# Mutating an antibody against a Desulfobacter DUF2442 domain-containing protein

Target sequence: MCANAITAKNRTSFVEPPITPCMPWRIQQLKVLPDYRLFVRFLDGVEGYVNMKQFLFSDRAGIFAKLRDLETFSRATLVYGAVTWPEELDLAPDAMYEQIKASGQWNLDG

Starting antibody Fv, numbered sequentially along each chain: VH: QVQLVQSGAEVRKPGASVKVSCKASGDTSNNYSISWVRQAPGQGLEWMGSIFLNTGHAAYAQKFQGRVTITADESTSTAYMELSSLRSEDTAIYYCARRNYLGYHFESWGKGTLVTVSS VL: DIQMTQSPSTLSASIGDRVTITCRASEGIAYRLAWYQQKPGKAPKLLIYKAKRLESGAPSRFSGSGSGTDFTLTISSLQPDDFATYYCQQNLDPYVTFGGGTKLEIK

Structure prediction before any mutation:
């Protein structure tokens, strides 16, 4: 089922196709949880958790190391259906969707 | 570093199909997708589609929907792109490129596969 | 689809010049923009991601700026190795589009 919040990125054709591939990976709901975790629900109702602690404290964190500060981590929001933090740090929602759909969670381990 | 090794150059007649491979090596991570990007002589870059190797899920640019099929074999870390109903304007270099799940950009590119369509 | 418009299409410059190349998206893409360098016969090479972040190993004379719809790639002091074609790329979602390219030539 395609969610209306991702309605073809302003498709100009105005054609109403019967069933089209949709972007279920756009996030509709985000909750910041303790201990560097997120809860997300996607437009098609798939939902689950993102566990970031191992990644954030690894040598591979790179620019994401700024999220080790819990106040900064807690500022996560949704921008165009993707989890986004200050200074333009974000996670690919299509990758998040595939992992959560498969196992209920995405464990970033760097 | 990740290396993307593509299959060799191909010559085809109009109406035929071609299948190009892209094997990833040098990185054991499963957190990536492979995209196919083509470039006609003297022209810019054109994204064709992508695939997540661990799920087999592919996405396609609308222009190529119905003519391109992207598949993967996770056990060999290989992605494939097949383009059917070839025309002379499909003559191009076909690149594969890898995107890490933590970003949106293409961090690694194959060297490209020349596909020539001529009668 | 989000269209990416690069300008200029061709730019002539001398070694040591400060060079700017612009890229405009047809709709807001926040900071989800990358810049690539491509030399003849070679695959593109990533220079800048997330609009302004320099890729590891890329020369520090390259910088990126912008957000929303308007983006700029700057080379602070042009070197011989920098004569190439440059492409911007957005990937707001998996739907990737590239700019038309800017060919940087020796003046």
């Amino acid at each position: 089922m395609c969610a209306n919040a991702i309605t073809a990125k302003n498709r100009t054709s105005f054609v109403e196709p019967p069933i089209t591939p949709c972007m279920p990976w756009r996030i509709q709901q985000l909750k910041v949880l303790p201990d560097y975790r997120l809860f997300v629900r996607f437009l098609d109702g798939v939902e689950g958790y993102v566990n970031m602690k191992q990644f954030l404290f690894s040598d591979r964190a790179g620019i994401f190391a700024k999220l080790r500060d819990l106040e900064t981590f807690s500022r996560a929001t949704l921008v165009y259906g993707a989890v986004t933090w200050p200074e333009e740090l974000d996670l690919a929602p299509d990758a998040m969707y595939e992992q959560i759909k498969a196992s209920g969670q995405w464990n970033l381990d760097g | 570093q990740v290396q993307l090794v593509q299959s060799g150059a191909e010559v085809r007649k109009p109406g035929a199909s071609v299948k190009v491979s892209c094997k990833a090596s040098g990185d054991t991570s499963n957190n990536y997708s492979i995209s196919w990007v083509r470039q006609a002589p003297g022209q810019g870059l054109e994204w064709m589609g992508s695939i997540f190797l661990n799920t087999g899920h592919a996405a396609y640019a609308q222009k190529f929907q119905g003519r391109v099929t992207i598949t993967a074999d996770e056990s060999t870390s290989t992605a494939y792109m097949e383009l059917s109903s070839l025309r002379s304007e499909d003559t191009a270099i076909y690149y594969c490129a890898r995107r890490n799940y933590l970003g949106y950009h293409f961090e690694s590119w194959g060297k490209g596969t020349l596909v020539t369509v001529s009668s | 689809d989000i269209q990416m418009t690069q300008s200029p299409s061709t730019l002539s410059a001398s070694i040591g010049d400060r060079v700017t190349i612009t890229c405009r998206a047809s709709e807001g893409i926040a900071y989800r923009l990358a810049w690539y360098q491509q030399k003849p016969g070679k695959a593109p090479k990533l220079l800048i991601y997330k609009a302004k972040r320099l890729e590891s190993g890329a020369p520090s004379r390259f910088s990126g700026s912008g957000s929303g719809t308007d983006f700029t790639l700057t080379i602070s002091s042009l070197q011989p190795d920098d004569f190439a074609t440059y492409y911007c790329q957005q990937n707001l979602d998996p739907y990737v589009t590239f700019g038309g390219g800017t060919k940087l030539e020796i003046k």

All structures and binding outcomes here were predicted by computer, not measured.

## Heavy-chain tyrosine 104 to phenylalanine, light-chain proline 94 to glycine

In CDR-H3, Tyr104 hydrogen-bonded to the target's Leu91 backbone and lay against Ala92 and Pro93. In CDR-L3, Pro94 rested on target Trp25.

The pair pushed predicted binding upward, and this candidate became the template for further mutation. Phe104 packed along target Asp90 through Pro93, while Gly94 made little contact. The antibody shifted, letting heavy-chain Leu102 bond backbone to backbone with target Ala92. That reseating may explain the gain.

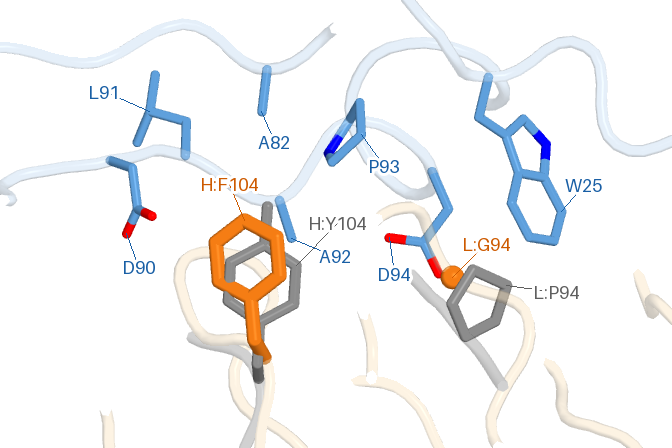
Heavy-chain tyrosine 104 to phenylalanine and light-chain proline 94 to glycine near target Trp25 and Asp90–Asp94, with old side chains gray, new ones orange and target residues blue. The close-ups each come from a single predicted structure, whose polar contacts are dashed; the text goes by what most predictions agree on, which may be fewer bonds.

## Heavy-chain phenylalanine 52 to tyrosine, light-chain arginine 32 to tryptophan

Phe52, in CDR-H2, packed against target Asp94, Ala95 and Glu98. Arg32, in CDR-L1, formed a salt bridge with target Asp90 and hydrogen bonds to Thr84 and the Val79 backbone.

Set against the template, this candidate was a weaker predicted binder and was dropped. Tyr52 bonded to target Asp94 and Trp32 to Asp90, but neutral tryptophan could not replace the salt bridge, a plausible cost.

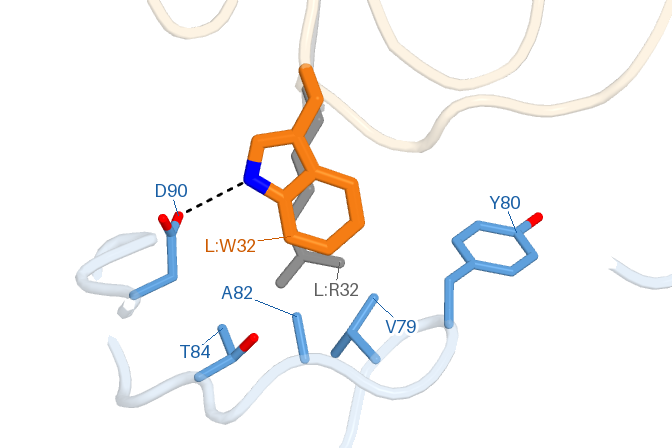
Light-chain arginine 32 to tryptophan beside target Val79, Thr84 and Asp90.

## Heavy-chain asparagine 31 to serine and phenylalanine 52 to arginine

Asn31, in CDR-H1, grazed target Asp109 and Gly110, while Phe52 covered Asp94, Ala95 and Glu98.

These mutations loosened modelled binding and were discarded. Ser31 made no lasting contact. Arg52 paired with target Asp94, but the antibody moved and lost contacts elsewhere, which perhaps outweighed the new salt bridge.

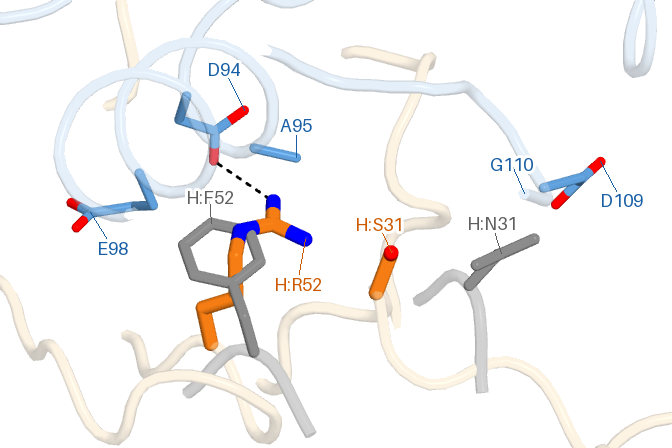
Heavy-chain phenylalanine 52 to arginine and asparagine 31 to serine near target Asp94, Glu98 and Asp109.

## Heavy-chain asparagine 31 to glutamine and leucine 102 to phenylalanine

Asn31 hardly reached the target, whereas Leu102, in CDR-H3, sat among the target's hydrophobic Phe55, Phe64, Leu91, Trp106 and Leu108.

Predicted engagement improved, making this the template. Gln31, one methylene longer, hydrogen-bonded to target Trp106 and the Asn107 backbone. Phe102 kept leucine's contacts and added target Gly110. Greater reach at either position could have helped.

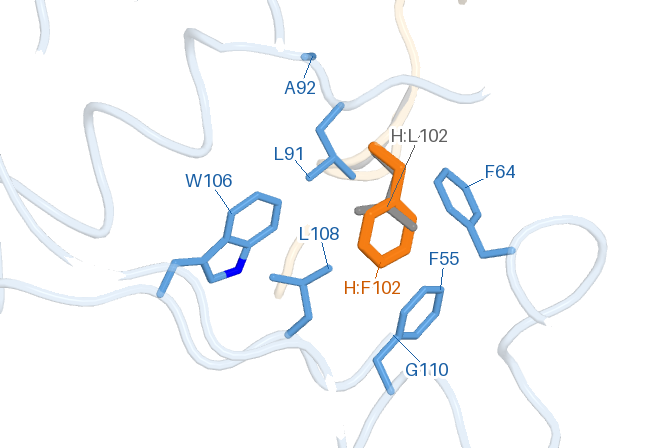
Heavy-chain leucine 102 to phenylalanine among target Phe55, Phe64, Leu91 and Trp106.

## Heavy-chain glutamine 31 to aspartate, asparagine 54 to aspartate and phenylalanine 104 to tyrosine

Gln31 held target Trp106 and Asn107, Asn54 in CDR-H2 bonded to target Gln99, and Phe104 lay along target Asp90 through Pro93.

The complex was predicted to form far less readily, so the template stayed. Asp54 kept its bond, and Tyr104 bonded to target Asp90 and the Leu91 backbone. Asp31 paired with target Arg60 but abandoned glutamine's partners, probably part of the loss.

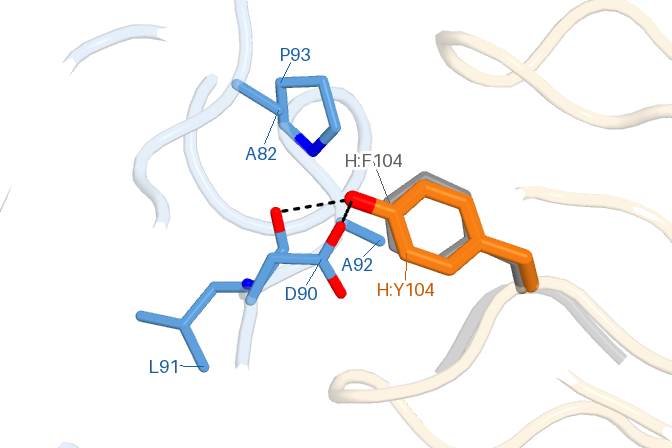
Heavy-chain phenylalanine 104 to tyrosine beside target Asp90–Pro93.

## Heavy-chain asparagine 30 to tyrosine and phenylalanine 104 to tyrosine

Asn30, in CDR-H1, only brushed target Asp109, and Phe104 packed along Asp90 through Pro93.

Engagement faded in the prediction, and neither mutation was kept. Tyr30 remained peripheral, and heavy-chain Ser29 lost its bond to target Asp109. Tyr104 again added hydrogen bonds, which may not have repaid the cost of stripping water from its hydroxyl.

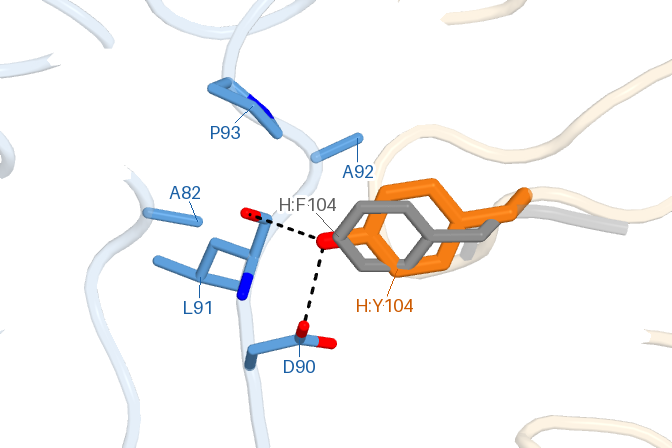
Heavy-chain phenylalanine 104 to tyrosine near target Asp90, Leu91 and Ala92.

## Heavy-chain phenylalanine 52 to asparagine and tyrosine 101 to phenylalanine, light-chain tyrosine 95 to isoleucine

Phe52 covered target Asp94, Ala95 and Glu98. Tyr101 in CDR-H3 touched target Ala95, Gln99 and Trp106, and Tyr95 in CDR-L3 touched target Met1 and Met23.

Together they drove predicted binding downward and were rejected. Asn52 engaged only target Glu98, Phe101 lost target Gln99, and Ile95 fell out of contact. Reduced packing at all three sites was the likely cause.

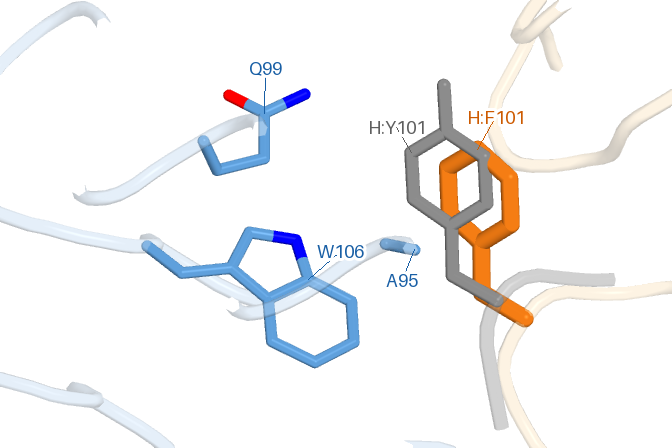
Heavy-chain tyrosine 101 to phenylalanine beside target Ala95, Gln99 and Trp106.

## Light-chain tyrosine 31 to proline and arginine 53 to serine

Tyr31, in CDR-L1, packed on target Glu88 and Asp90 and bonded to the latter. Arg53, in CDR-L2, bonded to the target's Glu87 backbone.

This candidate was a weaker predicted binder than the template, which was retained. Pro31 touched only target Glu88 and Ser53 had no steady partner, so both seemed too short for this acidic stretch.

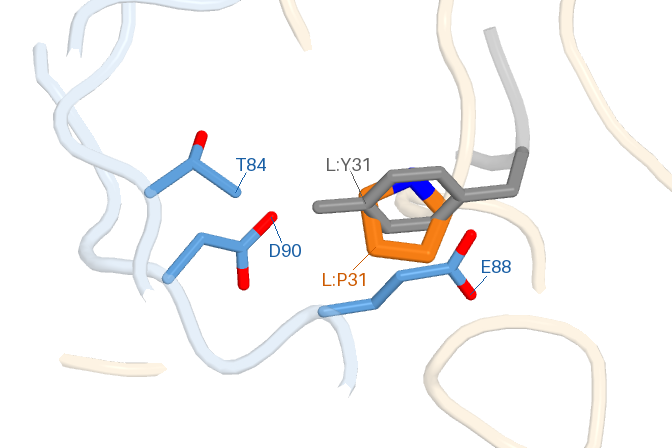
Light-chain tyrosine 31 to proline near target Thr84, Glu88 and Asp90.

## Heavy-chain arginine 99 to serine, light-chain lysine 50 to asparagine

Arg99 in CDR-H3 formed a salt bridge with target Asp94, as Lys50 in CDR-L2 did with target Asp90.

The mutations greatly loosened predicted binding and were discarded. Ser99 lost contact, while Asn50 hydrogen-bonded to target Asp90 and the Glu88 backbone. Neutral groups were apparently poor substitutes for positive charge opposite these aspartates.

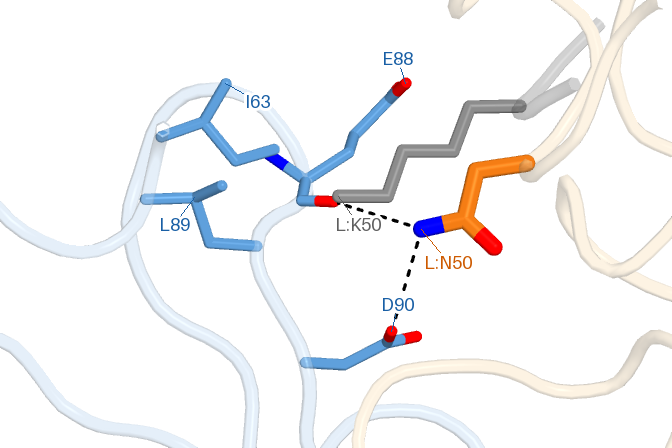
Light-chain lysine 50 to asparagine beside target Glu88 and Asp90.

## Heavy-chain glutamine 31 to asparagine and phenylalanine 104 to tyrosine

Gln31 bonded to target Trp106 and Asn107, and Phe104 packed along target Asp90 through Pro93.

Modelled engagement was sharply reduced, leaving the template unchanged. Tyr104 bonded to target Asp90 but left Pro93, and Asn31 merely skimmed target Asp109. The loss exceeded that seen when Tyr104 accompanied Tyr30, suggesting that glutamine's length mattered.

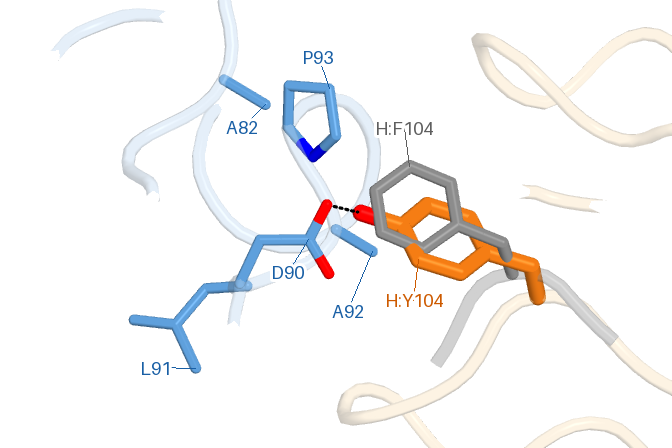
Heavy-chain phenylalanine 104 to tyrosine near target Asp90, Ala92 and Pro93.

## Heavy-chain phenylalanine 52 to tyrosine and phenylalanine 102 to tyrosine, light-chain tyrosine 31 to phenylalanine

Phe52 lay on target Asp94, Ala95 and Glu98, Phe102 occupied the hydrophobic patch around target Phe55, and Tyr31 bonded to target Asp90.

The complex was expected to form more readily, and this became the template. Tyr52 kept its packing and bonded to target Asp94. Phe31 traded its bond for packing on target Thr84, while Tyr102 packed only on target Phe55 and Phe64. No mutation was isolated, but the result suggested that light-chain Trp32 had caused Tyr52's earlier setback.

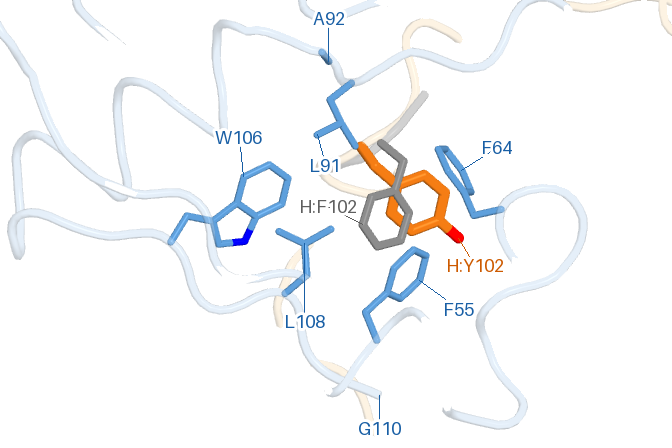
Heavy-chain phenylalanine 102 to tyrosine among target Phe55, Phe64 and Trp106.

## Heavy-chain tyrosine 101 to leucine and glycine 103 to leucine

Within CDR-H3, Tyr101 touched target Ala95, Gln99 and Trp106, and Gly103 grazed target Ala92.

Predicted engagement weakened, so both were dropped. Leu103 reached target Phe64, but Leu101 lost target Gln99, and CDR-H1 lost bonds to target Asn107 and Asp109. Those losses probably outweighed the added packing.

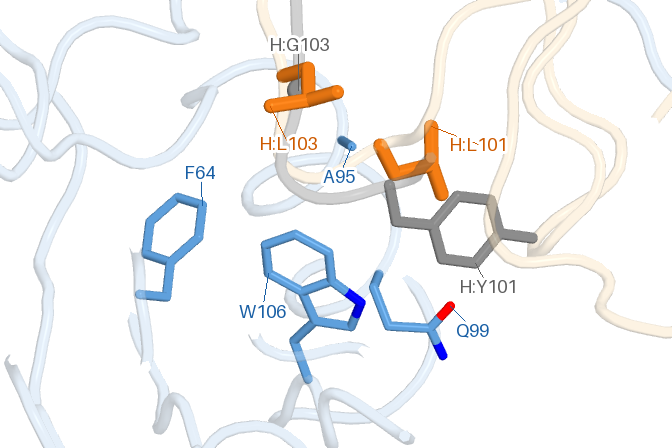
Heavy-chain tyrosine 101 to leucine and glycine 103 to leucine near target Phe64, Gln99 and Trp106.

## Heavy-chain glutamine 31 to asparagine, asparagine 54 to serine and phenylalanine 104 to tyrosine

Gln31 bonded to target Trp106 and Asn107, Asn54 bonded to target Gln99, and Phe104 lined target Asp90 through Pro93.

Computed binding fell steeply, and the template stood. Ser54 preserved its bond and Tyr104 bonded to target Asp90, but Asn31 again fell short. The repeat pointed to the pairing of Asn31 and Tyr104 rather than to serine.

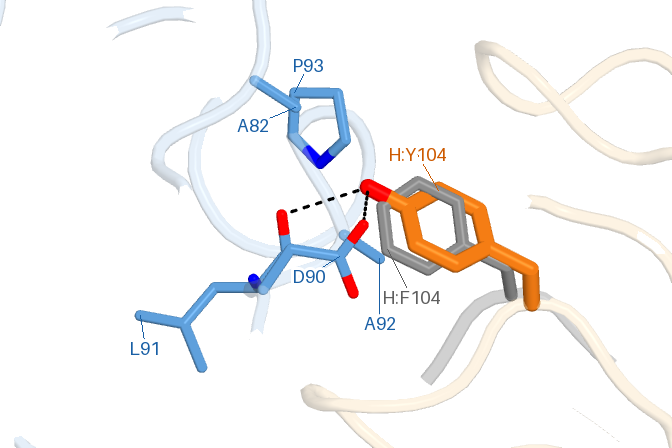
Heavy-chain phenylalanine 104 to tyrosine against target Asp90–Pro93.

## Heavy-chain tyrosine 102 to glutamate, light-chain phenylalanine 31 to isoleucine

Tyr102 packed on target Phe55 and Phe64, and Phe31 on target Thr84, Glu88 and Asp90.

This candidate was a far weaker predicted binder and was rejected. Glu102 retained only target Phe64 and Ile31 only target Glu88. A carboxylate in a hydrophobic patch was likely costly, since charges resist leaving water.

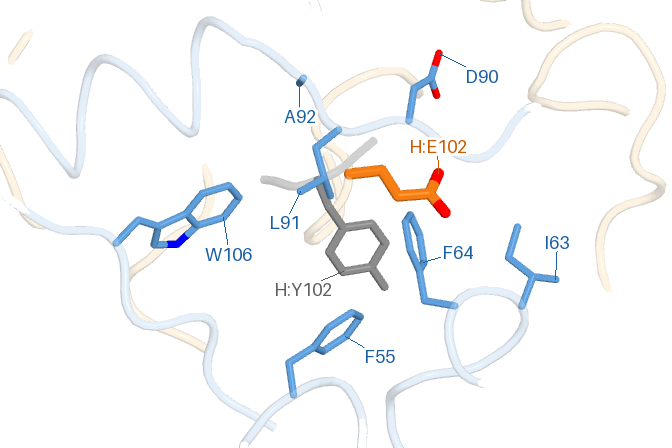
Heavy-chain tyrosine 102 to glutamate near target Phe55, Phe64 and Leu91.

## Heavy-chain alanine 59 to leucine and glycine 103 to methionine

Ala59, in CDR-H2, touched target Trp25, while Gly103 scarcely met target Ala92.

These mutations tightened predicted binding and entered the template. Leu59 stayed on target Trp25, and flexible Met103 reached target Ile63 and Phe64. The added hydrophobic contact plausibly helped, though neither mutation was tested alone.

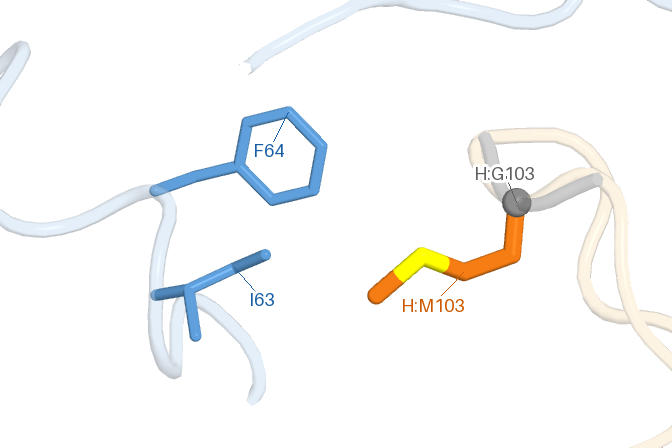
Heavy-chain glycine 103 to methionine beside target Ile63 and Phe64.

## Heavy-chain serine 29 to valine and asparagine 54 to glutamine

Ser29, in CDR-H1, hydrogen-bonded to target Asp109, and Asn54 to target Gln99.

Predicted engagement was comparable to the template's, and neither was adopted. Gln54 kept its bond, while Val29 only brushed target Arg60, suggesting that serine's bond was dispensable.

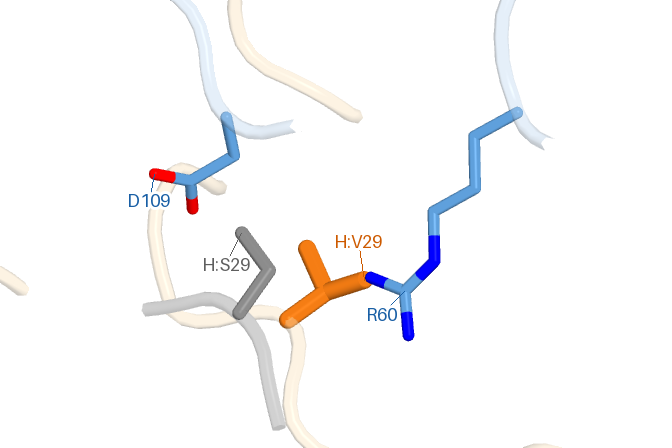
Heavy-chain serine 29 to valine near target Arg60 and Asp109.

## Heavy-chain tyrosine 102 to phenylalanine, light-chain phenylalanine 31 to isoleucine

Tyr102 rested on target Phe55 and Phe64, and Phe31 on target Thr84, Glu88 and Asp90.

The complex was predicted to form about as readily, so the template stayed. Phe102 kept the same partners, and Ile31 touched only target Glu88. Isoleucine's apparent harmlessness implicated heavy-chain Glu102 in the earlier large loss.

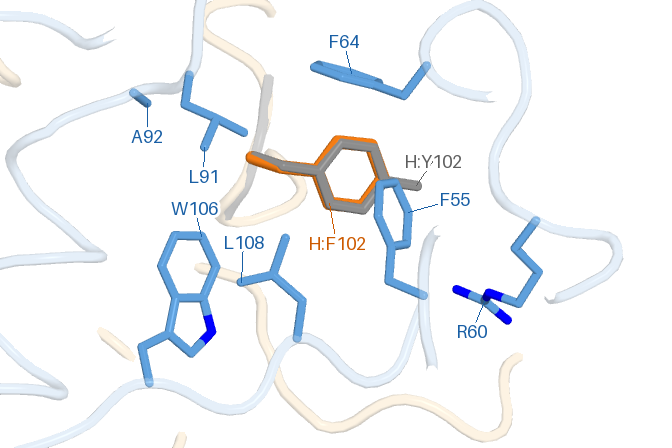
Heavy-chain tyrosine 102 to phenylalanine beside target Phe55 and Phe64.

## Heavy-chain tyrosine 102 to glycine, light-chain tyrosine 95 to proline

Tyr102 packed on target Phe55 and Phe64, and Tyr95 on target Met23 and Trp25.

Modelled engagement remained steady, and the template was kept. Gly102 bonded backbone to backbone with target Ala92, while Pro95 just grazed target Met23. The contacts did not clearly explain why losing both rings cost so little.

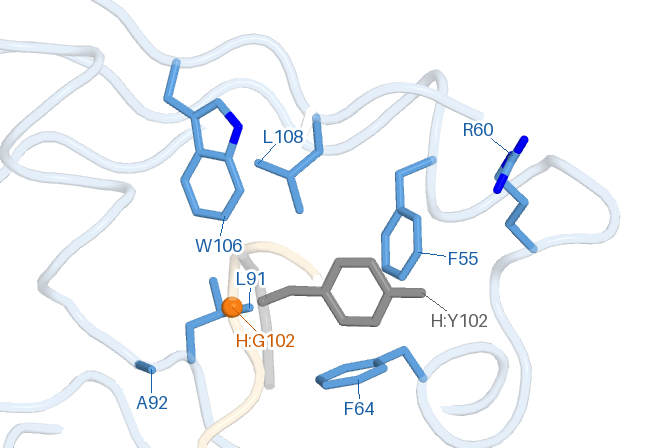
Heavy-chain tyrosine 102 to glycine near target Phe55, Phe64 and Ala92.

## The final design and the target's preferences

The best design was the candidate that introduced heavy-chain Leu59 and Met103, and its predicted binding far exceeded that of the starting antibody. It also carried heavy-chain Gln31, Tyr52, Tyr102 and Phe104, and light-chain Phe31 and Gly94.

Final sequence: VH: QVQLVQSGAEVRKPGASVKVSCKASGDTSNQYSISWVRQAPGQGLEWMGSIYLNTGHALYAQKFQGRVTITADESTSTAYMELSSLRSEDTAIYYCARRNYYMFHFESWGKGTLVTVSS VL: DIQMTQSPSTLSASIGDRVTITCRASEGIAFRLAWYQQKPGKAPKLLIYKAKRLESGAPSRFSGSGSGTDFTLTISSLQPDDFATYYCQQNLDGYVTFGGGTKLEIK

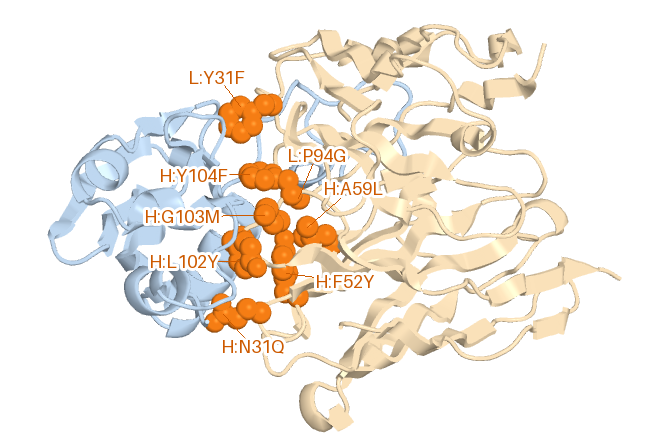
The final complex, with the target pale blue, the antibody pale orange and side chains differing from the start as orange spheres.

The predictions favored positive charge opposite the target's aspartates: heavy-chain Arg99 for Asp94, and light-chain Arg32 and Lys50 for Asp90. On the heavy chain, they favored glutamine at 31 to reach target Trp106 and Asn107, an aromatic ring at 52 and tyrosine at 101 around target Ala95, and phenylalanine at 104 along target Asp90 through Pro93. Hydrophobic bulk also appeared useful, with heavy-chain Met103 on target Ile63 and Phe64, and heavy-chain Leu59 on target Trp25.

Heavy-chain positions 29, 54 and 102 seemed more permissive. Because mutations came in groups, each assignment remained an inference, but the predictions argued against removing the positive charges, shortening heavy-chain Gln31, restoring the hydroxyl at heavy-chain 104, or placing a negative charge at heavy-chain 102 against the target's hydrophobic patch.